Fitting an antibody to an ACT domain

One lysine stands out on this ACT domain-containing protein from Bacilli: it sits on a helix and, in the starting model, pairs with two antibody aspartates at once. The structures and binding outcomes here all come from computation, and none from experiment.

The target: MKAIITVVGKDQKRIEAGVATKVVELGLKIDDISQTVLDEYFTMMAVVSSDEKKDFQSWKNSVSIFM

The starting antibody Fv: VH: QVQLQQSGDDLVKPGASVKLSCKASGYDFTGDAMDWIKQRPGQGLEWIGRIVPRYGFEYYNEIFKGKATLTVDISSSTAYIQLSSLSSEDSAVYFCARTEIEYQRTDYWGQGTSVTVSS VL: DIQMTQSPASLSASVGETVTITCRTSGDKVVFVAWYQQKQGKSPQLLVYNTDDLEDGVPSRFSGSGSVTQYTLKISSLQPEDFGNYYCQHLIITGSTFGGGTKVEIK

Structure prediction before any mutation:
Amino acid sequence: MKAIITVVGKDQKRIEAGVATKVVELGLKIDDISQTVLDEYFTMMAVVSSDEKKDFQSWKNSVSIFM
Amino acid sequence: QVQLQQSGDDLVKPGASVKLSCKASGYDFTGDAMDWIKQRPGQGLEWIGRIVPRYGFEYYNEIFKGKATLTVDISSSTAYIQLSSLSSEDSAVYFCARTEIEYQRTDYWGQGTSVTVSS
Amino acid sequence: DIQMTQSPASLSASVGETVTITCRTSGDKVVFVAWYQQKQGKSPQLLVYNTDDLEDGVPSRFSGSGSVTQYTLKISSLQPEDFGNYYCQHLIITGSTFGGGTKVEIK
């Protein structure tokens, strides 16, 4: 099961640390990351997946977080 | 204090497999990742892969897929790397190193294990 | 994946000089870079992480900087104990790549 997390904000270090910590807390594997800077904003998109054996289907296609 | 204690050096025959261990202490083994790094004599550092012990998530450098297999034993706080189909190119020092998830830094390294593939 | 091109491959400098080591990334993505010192026969030691954060216990003569595709380690007032090899590292959650290394020799 896959979802996309999008995070935008100015503090790259805090965003990286927050996403890394949160996805591990949720038991999500990060399969791919794309990150860039647009103007003064750091933008990260992460493709995440979870163990399909224990989950019922309610995957959201994307989650957007503005920090 | 964080420590990573690696298994002793190995002399192995070509074509064999070897399994190296890295015992962690002084921190929550399931809280961070474990990386493995290769260094051939007189050469630079080459990242092999990463394992996240809590869930067993594995990430590999493409050139080590099929060569290296990363595992963990949470009950003993030990990470392992298995190297298969050994050849002279696999003769190197192998390091384990903790990578903190929150700060994205690789801050503690084991002492290294030297693997020598006899010719 | 991201390639790391580290330069120079080697340098010689006198005690008290300032030296700079550079890493360039092959992509157009923003990354975090770490820097390590390795003495002969020893494990690498972290100097700088997150591009410009100095590891606790590392002398303040070491500093990191950079953004996007170019990153530098600066060693101000080089000391005799700074002899050794230096490596940059790109590190993200899904993986890592090391630069080729820089051998620093003290004249």

Antibody residues are labelled VH or VL and numbered sequentially along each chain. Residues with no chain label belong to the target. The starting design is the first running best.

Design 1. Changing VL phenylalanine 32 to tyrosine, in CDR-L1, makes no real difference to predicted binding. The phenylalanine lies against Gln12, Lys13 and Glu16 on the helix. Tyrosine hydrogen-bonds to Glu16 and the Lys13 backbone but keeps only the Glu16 packing, seemingly an even trade. Phenylalanine stays.

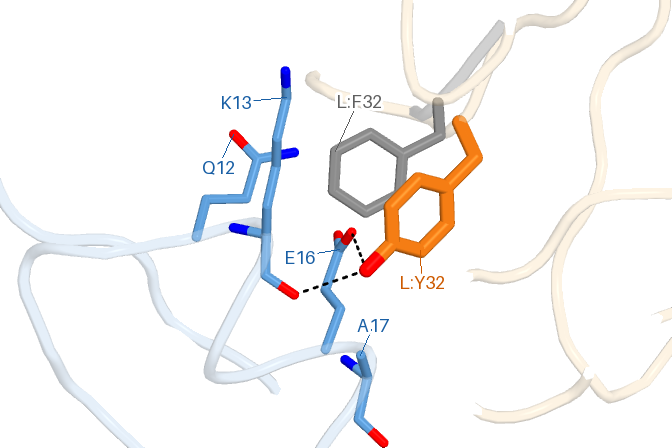
VL phenylalanine 32 to tyrosine beside Gln12, Lys13, Glu16 and Ala17, with the old side chain gray, the new one orange and target residues blue. Only one of the repeated predictions is pictured each time, with dashes for its possible hydrogen bonds; the description keeps to bonds found in a majority of the models.

Design 2. VH phenylalanine 57 to valine, in CDR-H2, pushes predicted binding downward. The ring covers Gly27, Leu28 and Lys29, where a loop runs into a strand. Valine may be too short to replace it, though the variant has no reliable pose to confirm this. The edit is dropped.

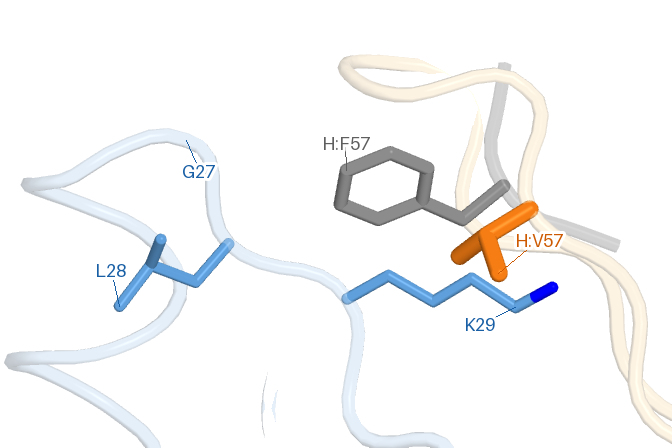
VH phenylalanine 57 to valine near Gly27, Leu28 and Lys29.

Design 3. With VL aspartate 52 to tyrosine, in CDR-L2, the modelled interaction is about as strong as before. The salt bridge to Lys13 disappears and tyrosine finds no lasting partner, while VH Glu102 gains contact with Thr21. That contact, or the neighbouring VL Asp53, may cushion the loss. Aspartate stays.

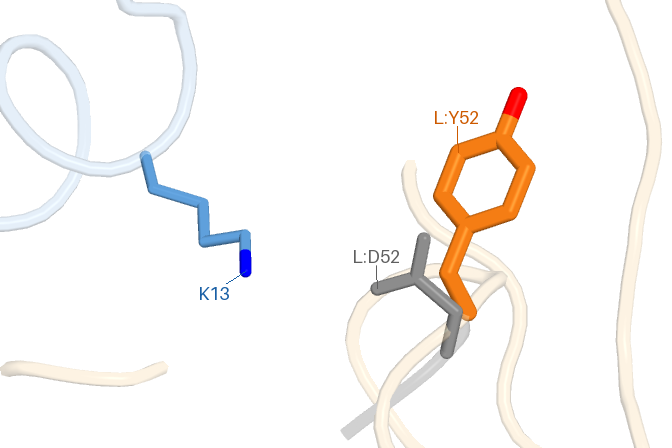
VL aspartate 52 to tyrosine near Lys13.

Design 4. The VH tyrosine 59 to arginine variant is predicted to bind less tightly than the running best. This CDR-H2 tyrosine rests on Lys29 and Ile30 and hydrogen-bonds to the Ile30 backbone. Arginine would bring positive charge near a lysine, but its placement is too uncertain to establish a cause. Tyrosine stays.

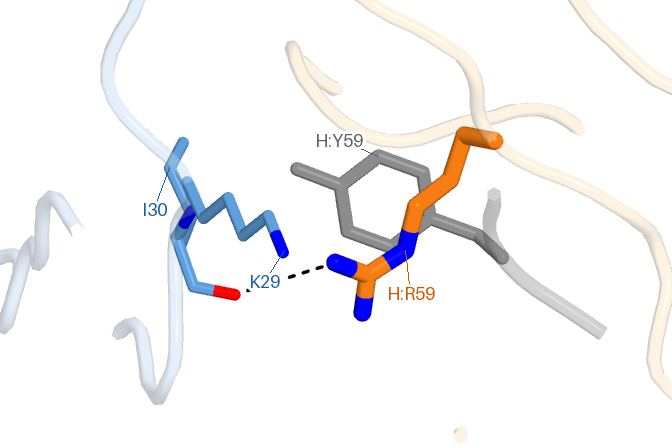
VH tyrosine 59 to arginine near Lys29 and Ile30.

Design 5. Where VL valine 31 becomes leucine, predicted affinity is preserved. Both side chains only graze Gln12 and Gln35 from CDR-L1. VL Val30 loses contact with Thr36, and VL Ile93 with Ile33, at no evident cost. The edit is not kept.

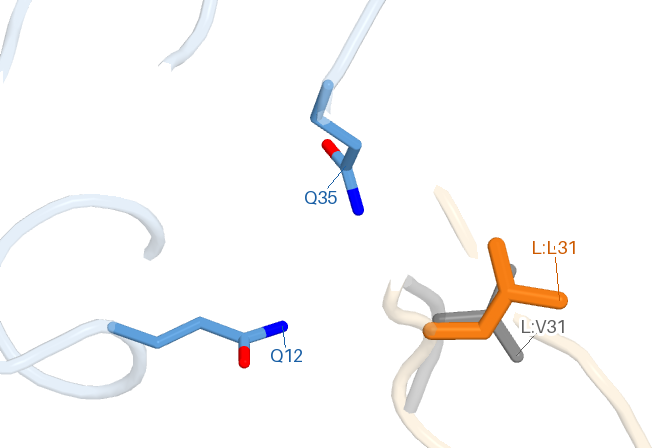
VL valine 31 to leucine near Gln12 and Gln35.

Design 6. Changing VH phenylalanine 57 to leucine makes the antibody a worse predicted binder. Leucine is hydrophobic but lacks the flat face that covers Gly27 through Lys29. No dependable pose emerges, so the reason remains open. The running best is unchanged.

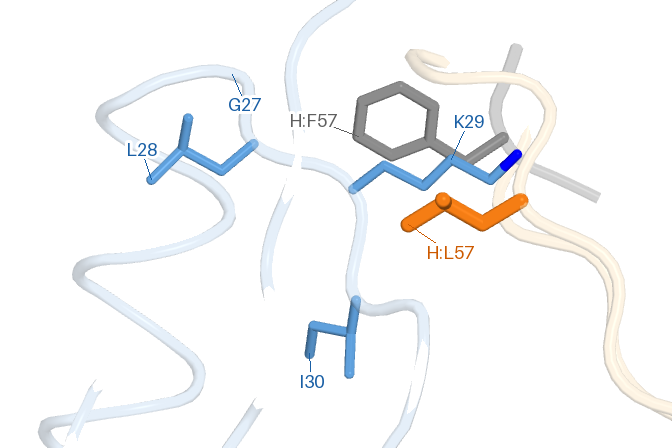
VH phenylalanine 57 to leucine near Gly27, Leu28, Lys29 and Ile30.

Design 7. Together, VH phenylalanine 57 to arginine and VL threonine 94 to isoleucine, in CDR-L3, push computed binding downward. The original residues touch Gly27 through Lys29 and Ile30, respectively. The replacements cannot be placed with confidence, and this design alone cannot apportion blame. Both are dropped.

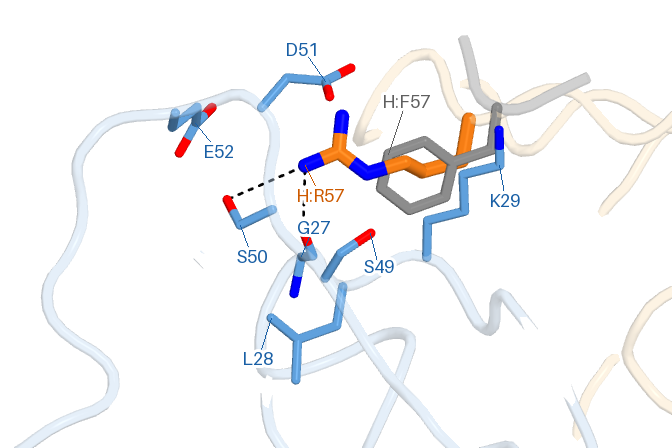
VH phenylalanine 57 to arginine near Gly27, Leu28, Lys29 and Asp51.

Design 8. With VH phenylalanine 57 to tyrosine and VL threonine 94 to isoleucine, the predicted interaction holds steady. Tyrosine keeps the ring's contacts and adds a hydrogen bond to the Gly27 backbone. Isoleucine reaches past Ile30 to Asp32 and Ile33. Neither is kept, but the comparison points to arginine as the trouble in design 7.

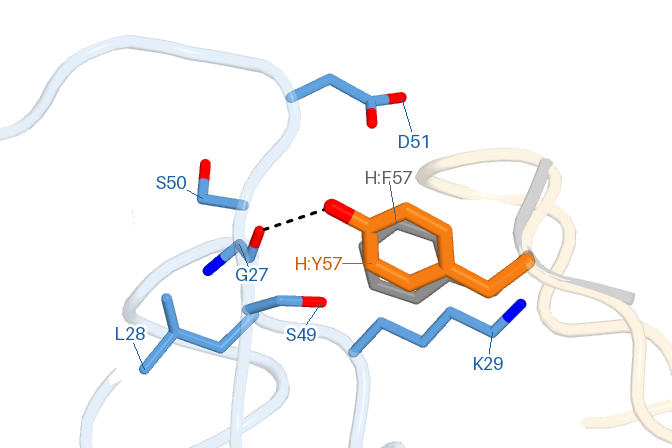
VH phenylalanine 57 to tyrosine near Gly27, Leu28, Lys29 and Asp51.

Design 9. The VL isoleucine 92 to phenylalanine variant is predicted to bind more tightly than the running best. In CDR-L3, isoleucine only brushes Gln35, whereas phenylalanine meets Glu16, Ala20, Ile33 and Met44, bridging helix and strands. The pose shifts: VL Phe32 swaps Gln12 for Ala17, and VL Val30 loses Thr36 and its backbone hydrogen bond to Gln35. Covering the largely hydrophobic patch probably outweighs those losses. This becomes the running best.

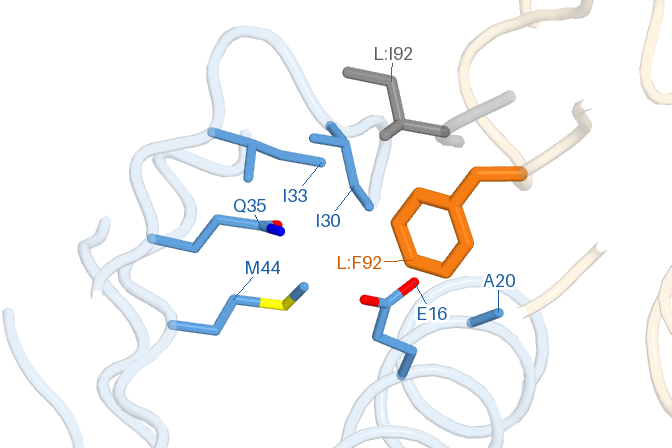
VL isoleucine 92 to phenylalanine among Glu16, Ala20, Ile30, Ile33, Gln35 and Met44.

Design 10. Where VH phenylalanine 57 becomes tyrosine, now as a single edit, predicted affinity slips. Tyrosine retains the old packing and hydrogen-bonds to Asp51 and the Gly27 backbone, and VL picks up contacts too. However, VH Tyr55 stops packing against Val24, and VH Glu58 loses a backbone hydrogen bond to Lys29. The new bonds may come at the expense of how CDR-H2 sits. The edit is dropped.

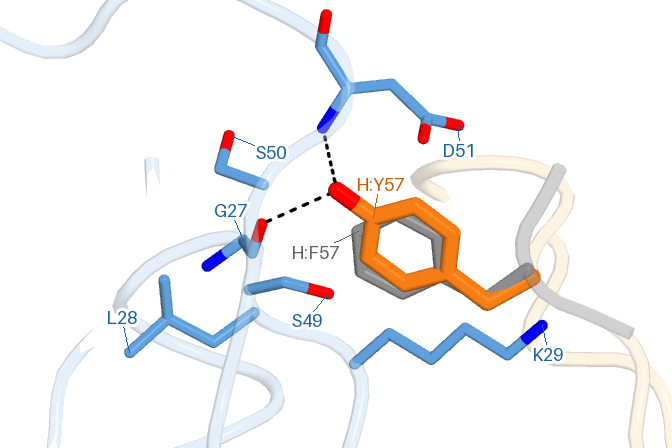
VH phenylalanine 57 to tyrosine beside Gly27, Leu28, Lys29 and Asp51.

Design 11. Changing VL phenylalanine 32 to leucine makes the antibody a better predicted binder. Leucine keeps Lys13 and Glu16 and exchanges Ala17 for Gln12. VL Val30 recovers its bond to Gln35, VH Val52 reaches Val24, and VH Gln104 in CDR-H3 meets Ala17. A smaller side chain may let the surrounding loops settle closer. This is the new running best.

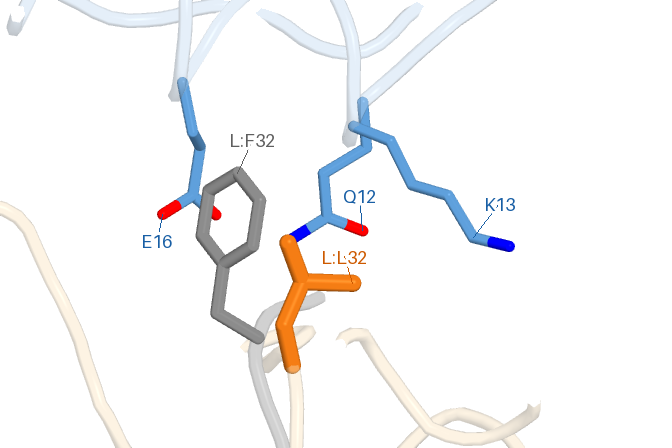
VL phenylalanine 32 to leucine beside Gln12, Lys13 and Glu16, with the old binder laid onto the new pose.

Design 12. Together, VH tyrosine 55 to asparagine and VH phenylalanine 57 to leucine push predicted binding upward. Asparagine keeps the hydrogen bond to the Val24 backbone but sheds the packing on Val24 and Gly27. Leucine holds Leu28 and Lys29 and releases Gly27. Meanwhile, VL Phe92 gains Val19 and Ile30, and VL Ile93 moves from Ile30 to Val24. A slimmer CDR-H2 may allow CDR-L3 to seat better. Leucine fared worse in design 6, so context evidently matters, and neither edit can claim the credit alone. Both are carried forward.

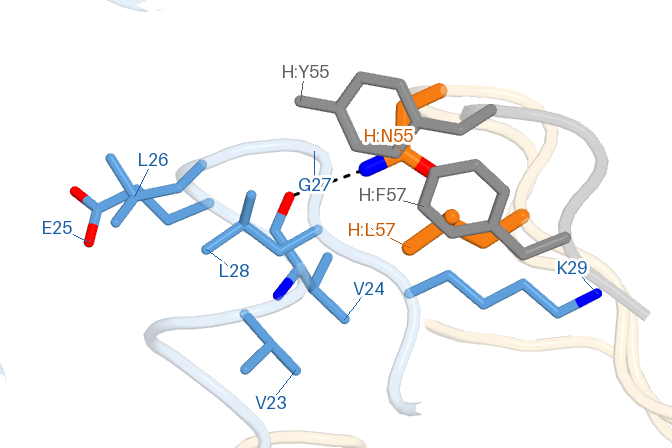
VH tyrosine 55 to asparagine and VH phenylalanine 57 to leucine near Val24, Gly27, Leu28 and Lys29.

Design 13. With VL isoleucine 93 to leucine, the modelled interaction is essentially undisturbed. Both touch Ala20 and Val24; leucine adds Val23, and VL Phe92 picks up Ala20. This hydrophobic helix face appears to accept either shape. Isoleucine stays.

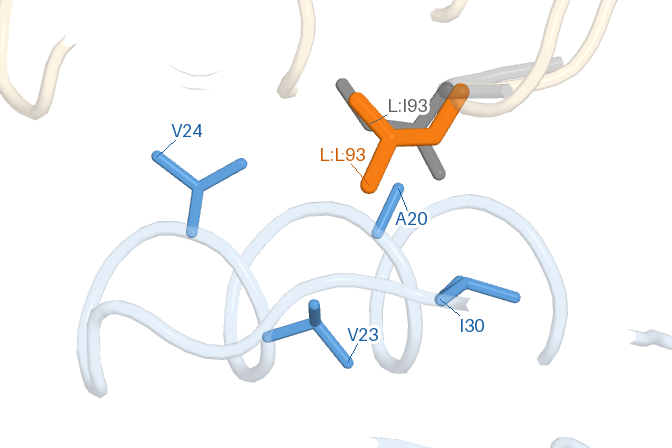
VL isoleucine 93 to leucine near Ala20, Val23, Val24 and Ile30.

Design 14. The VL valine 30 to proline variant is predicted to bind about as tightly as the running best. Proline keeps the Val37 contact, while the backbone hydrogen bond switches from Gln35 to Gln12 and VL Lys29 comes against Gln35. One arrangement seems as useful as the other. Valine stays.

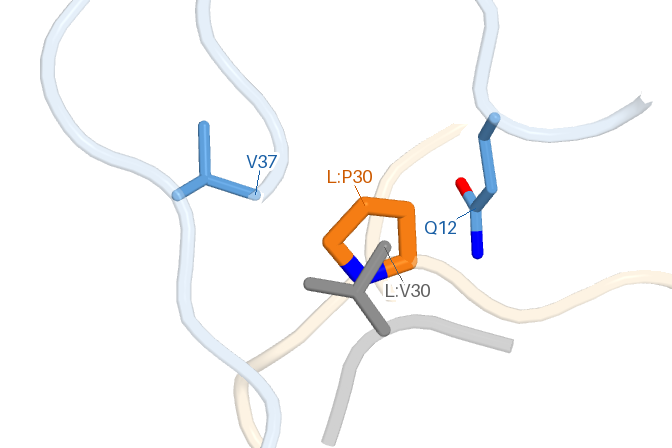
VL valine 30 to proline near Gln12 and Val37.

Design 15. Where VH tyrosine 59 becomes glutamine, predicted affinity falls. Tyrosine lies on Lys29 and bonds to the Ile30 backbone, but glutamine makes no persistent contact. VH Glu58 loses its bond to Lys29 and VL Phe92 loses Ile30, and new CDR-L1 contacts do not compensate. With design 4, this suggests that a flexible polar side chain cannot replace the rigid ring and its hydroxyl. The edit is dropped.

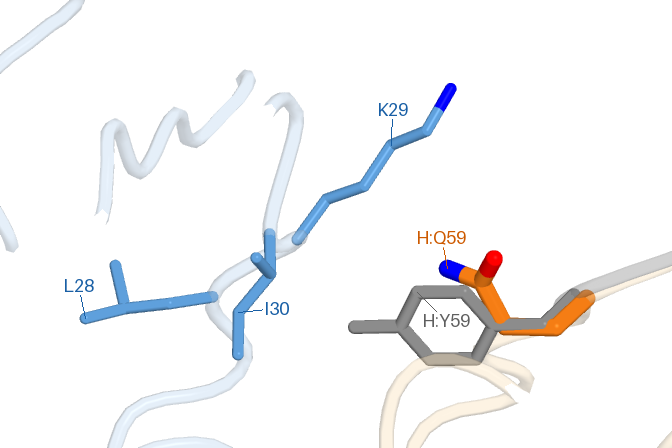
VH tyrosine 59 to glutamine near Leu28, Lys29 and Ile30.

Design 16. Changing VH leucine 57 to tryptophan makes predicted binding worse. Tryptophan spreads beyond Leu28 and Lys29 to Val23, Val24 and Gly27. Yet VH Glu58 loses its bond to Lys29, VL Phe92 loses Val19, and VL Ile93 loses Val24. The bulky ring probably displaces more useful contacts. Leucine stays.

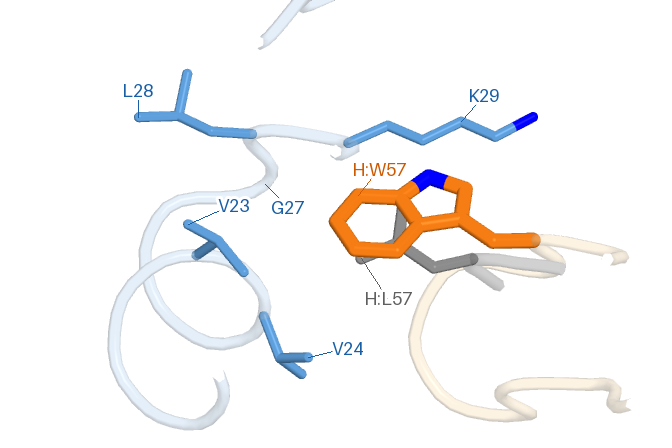
VH leucine 57 to tryptophan beside Val23, Val24, Gly27, Leu28 and Lys29.

Design 17. VL glycine 95 to serine barely moves predicted binding. Neither residue keeps contact with the target from this CDR-L3 position, so the hydroxyl seems to have little to offer. Glycine stays.

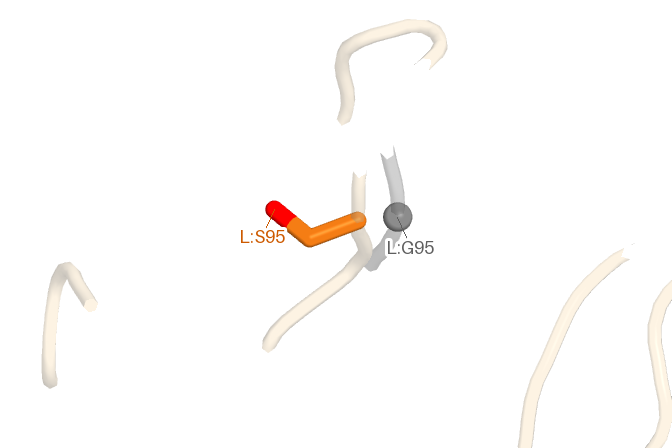
VL glycine 95 to serine, with no target residue close enough to draw.

The best overall is design 12, which combines VL Phe92, VL Leu32, VH Asn55 and VH Leu57. It is predicted to bind far better than the start, and its interface is modelled with confidence.

Its sequences: VH: QVQLQQSGDDLVKPGASVKLSCKASGYDFTGDAMDWIKQRPGQGLEWIGRIVPRNGLEYYNEIFKGKATLTVDISSSTAYIQLSSLSSEDSAVYFCARTEIEYQRTDYWGQGTSVTVSS VL: DIQMTQSPASLSASVGETVTITCRTSGDKVVLVAWYQQKQGKSPQLLVYNTDDLEDGVPSRFSGSGSVTQYTLKISSLQPEDFGNYYCQHLFITGSTFGGGTKVEIK

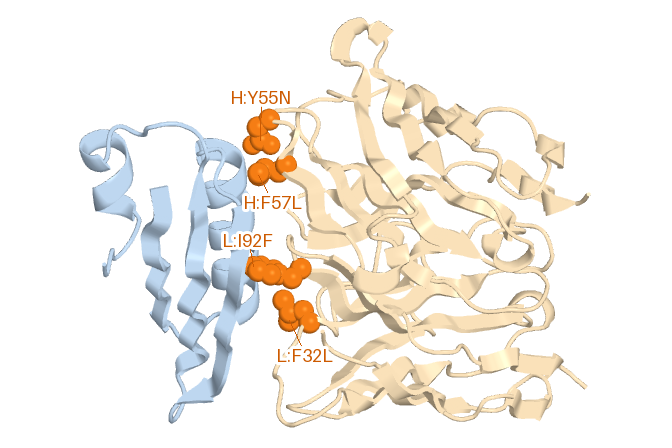
The whole final complex, with the target pale blue, the binder pale orange and side chains that differ from the start as orange spheres.

For this target, the predictions favor an aromatic ring at VL 92, spanning helix and strands across Glu16, Val19, Ile30, Ile33 and Met44. Around it, aliphatic side chains at VL 93 and VH 101 cover Ala20 and Val24, and leucine suits VL 32 against Gln12, Lys13 and Glu16. VL Asp52 and VL Asp53 pair with Lys13, although the first appears replaceable.

In CDR-H2, the predictions favor tyrosine at VH 59 and hydrogen bonds to the backbone of Val24 and Ile30, along with the VH Glu58 backbone bond to Lys29. Asparagine at VH 55 and leucine at VH 57 are supported as a pair, alongside the two VL edits. They argue against arginine or glutamine at VH 59, against valine, arginine or tryptophan at VH 57, and against adding contacts there that cost the neighbouring residues theirs.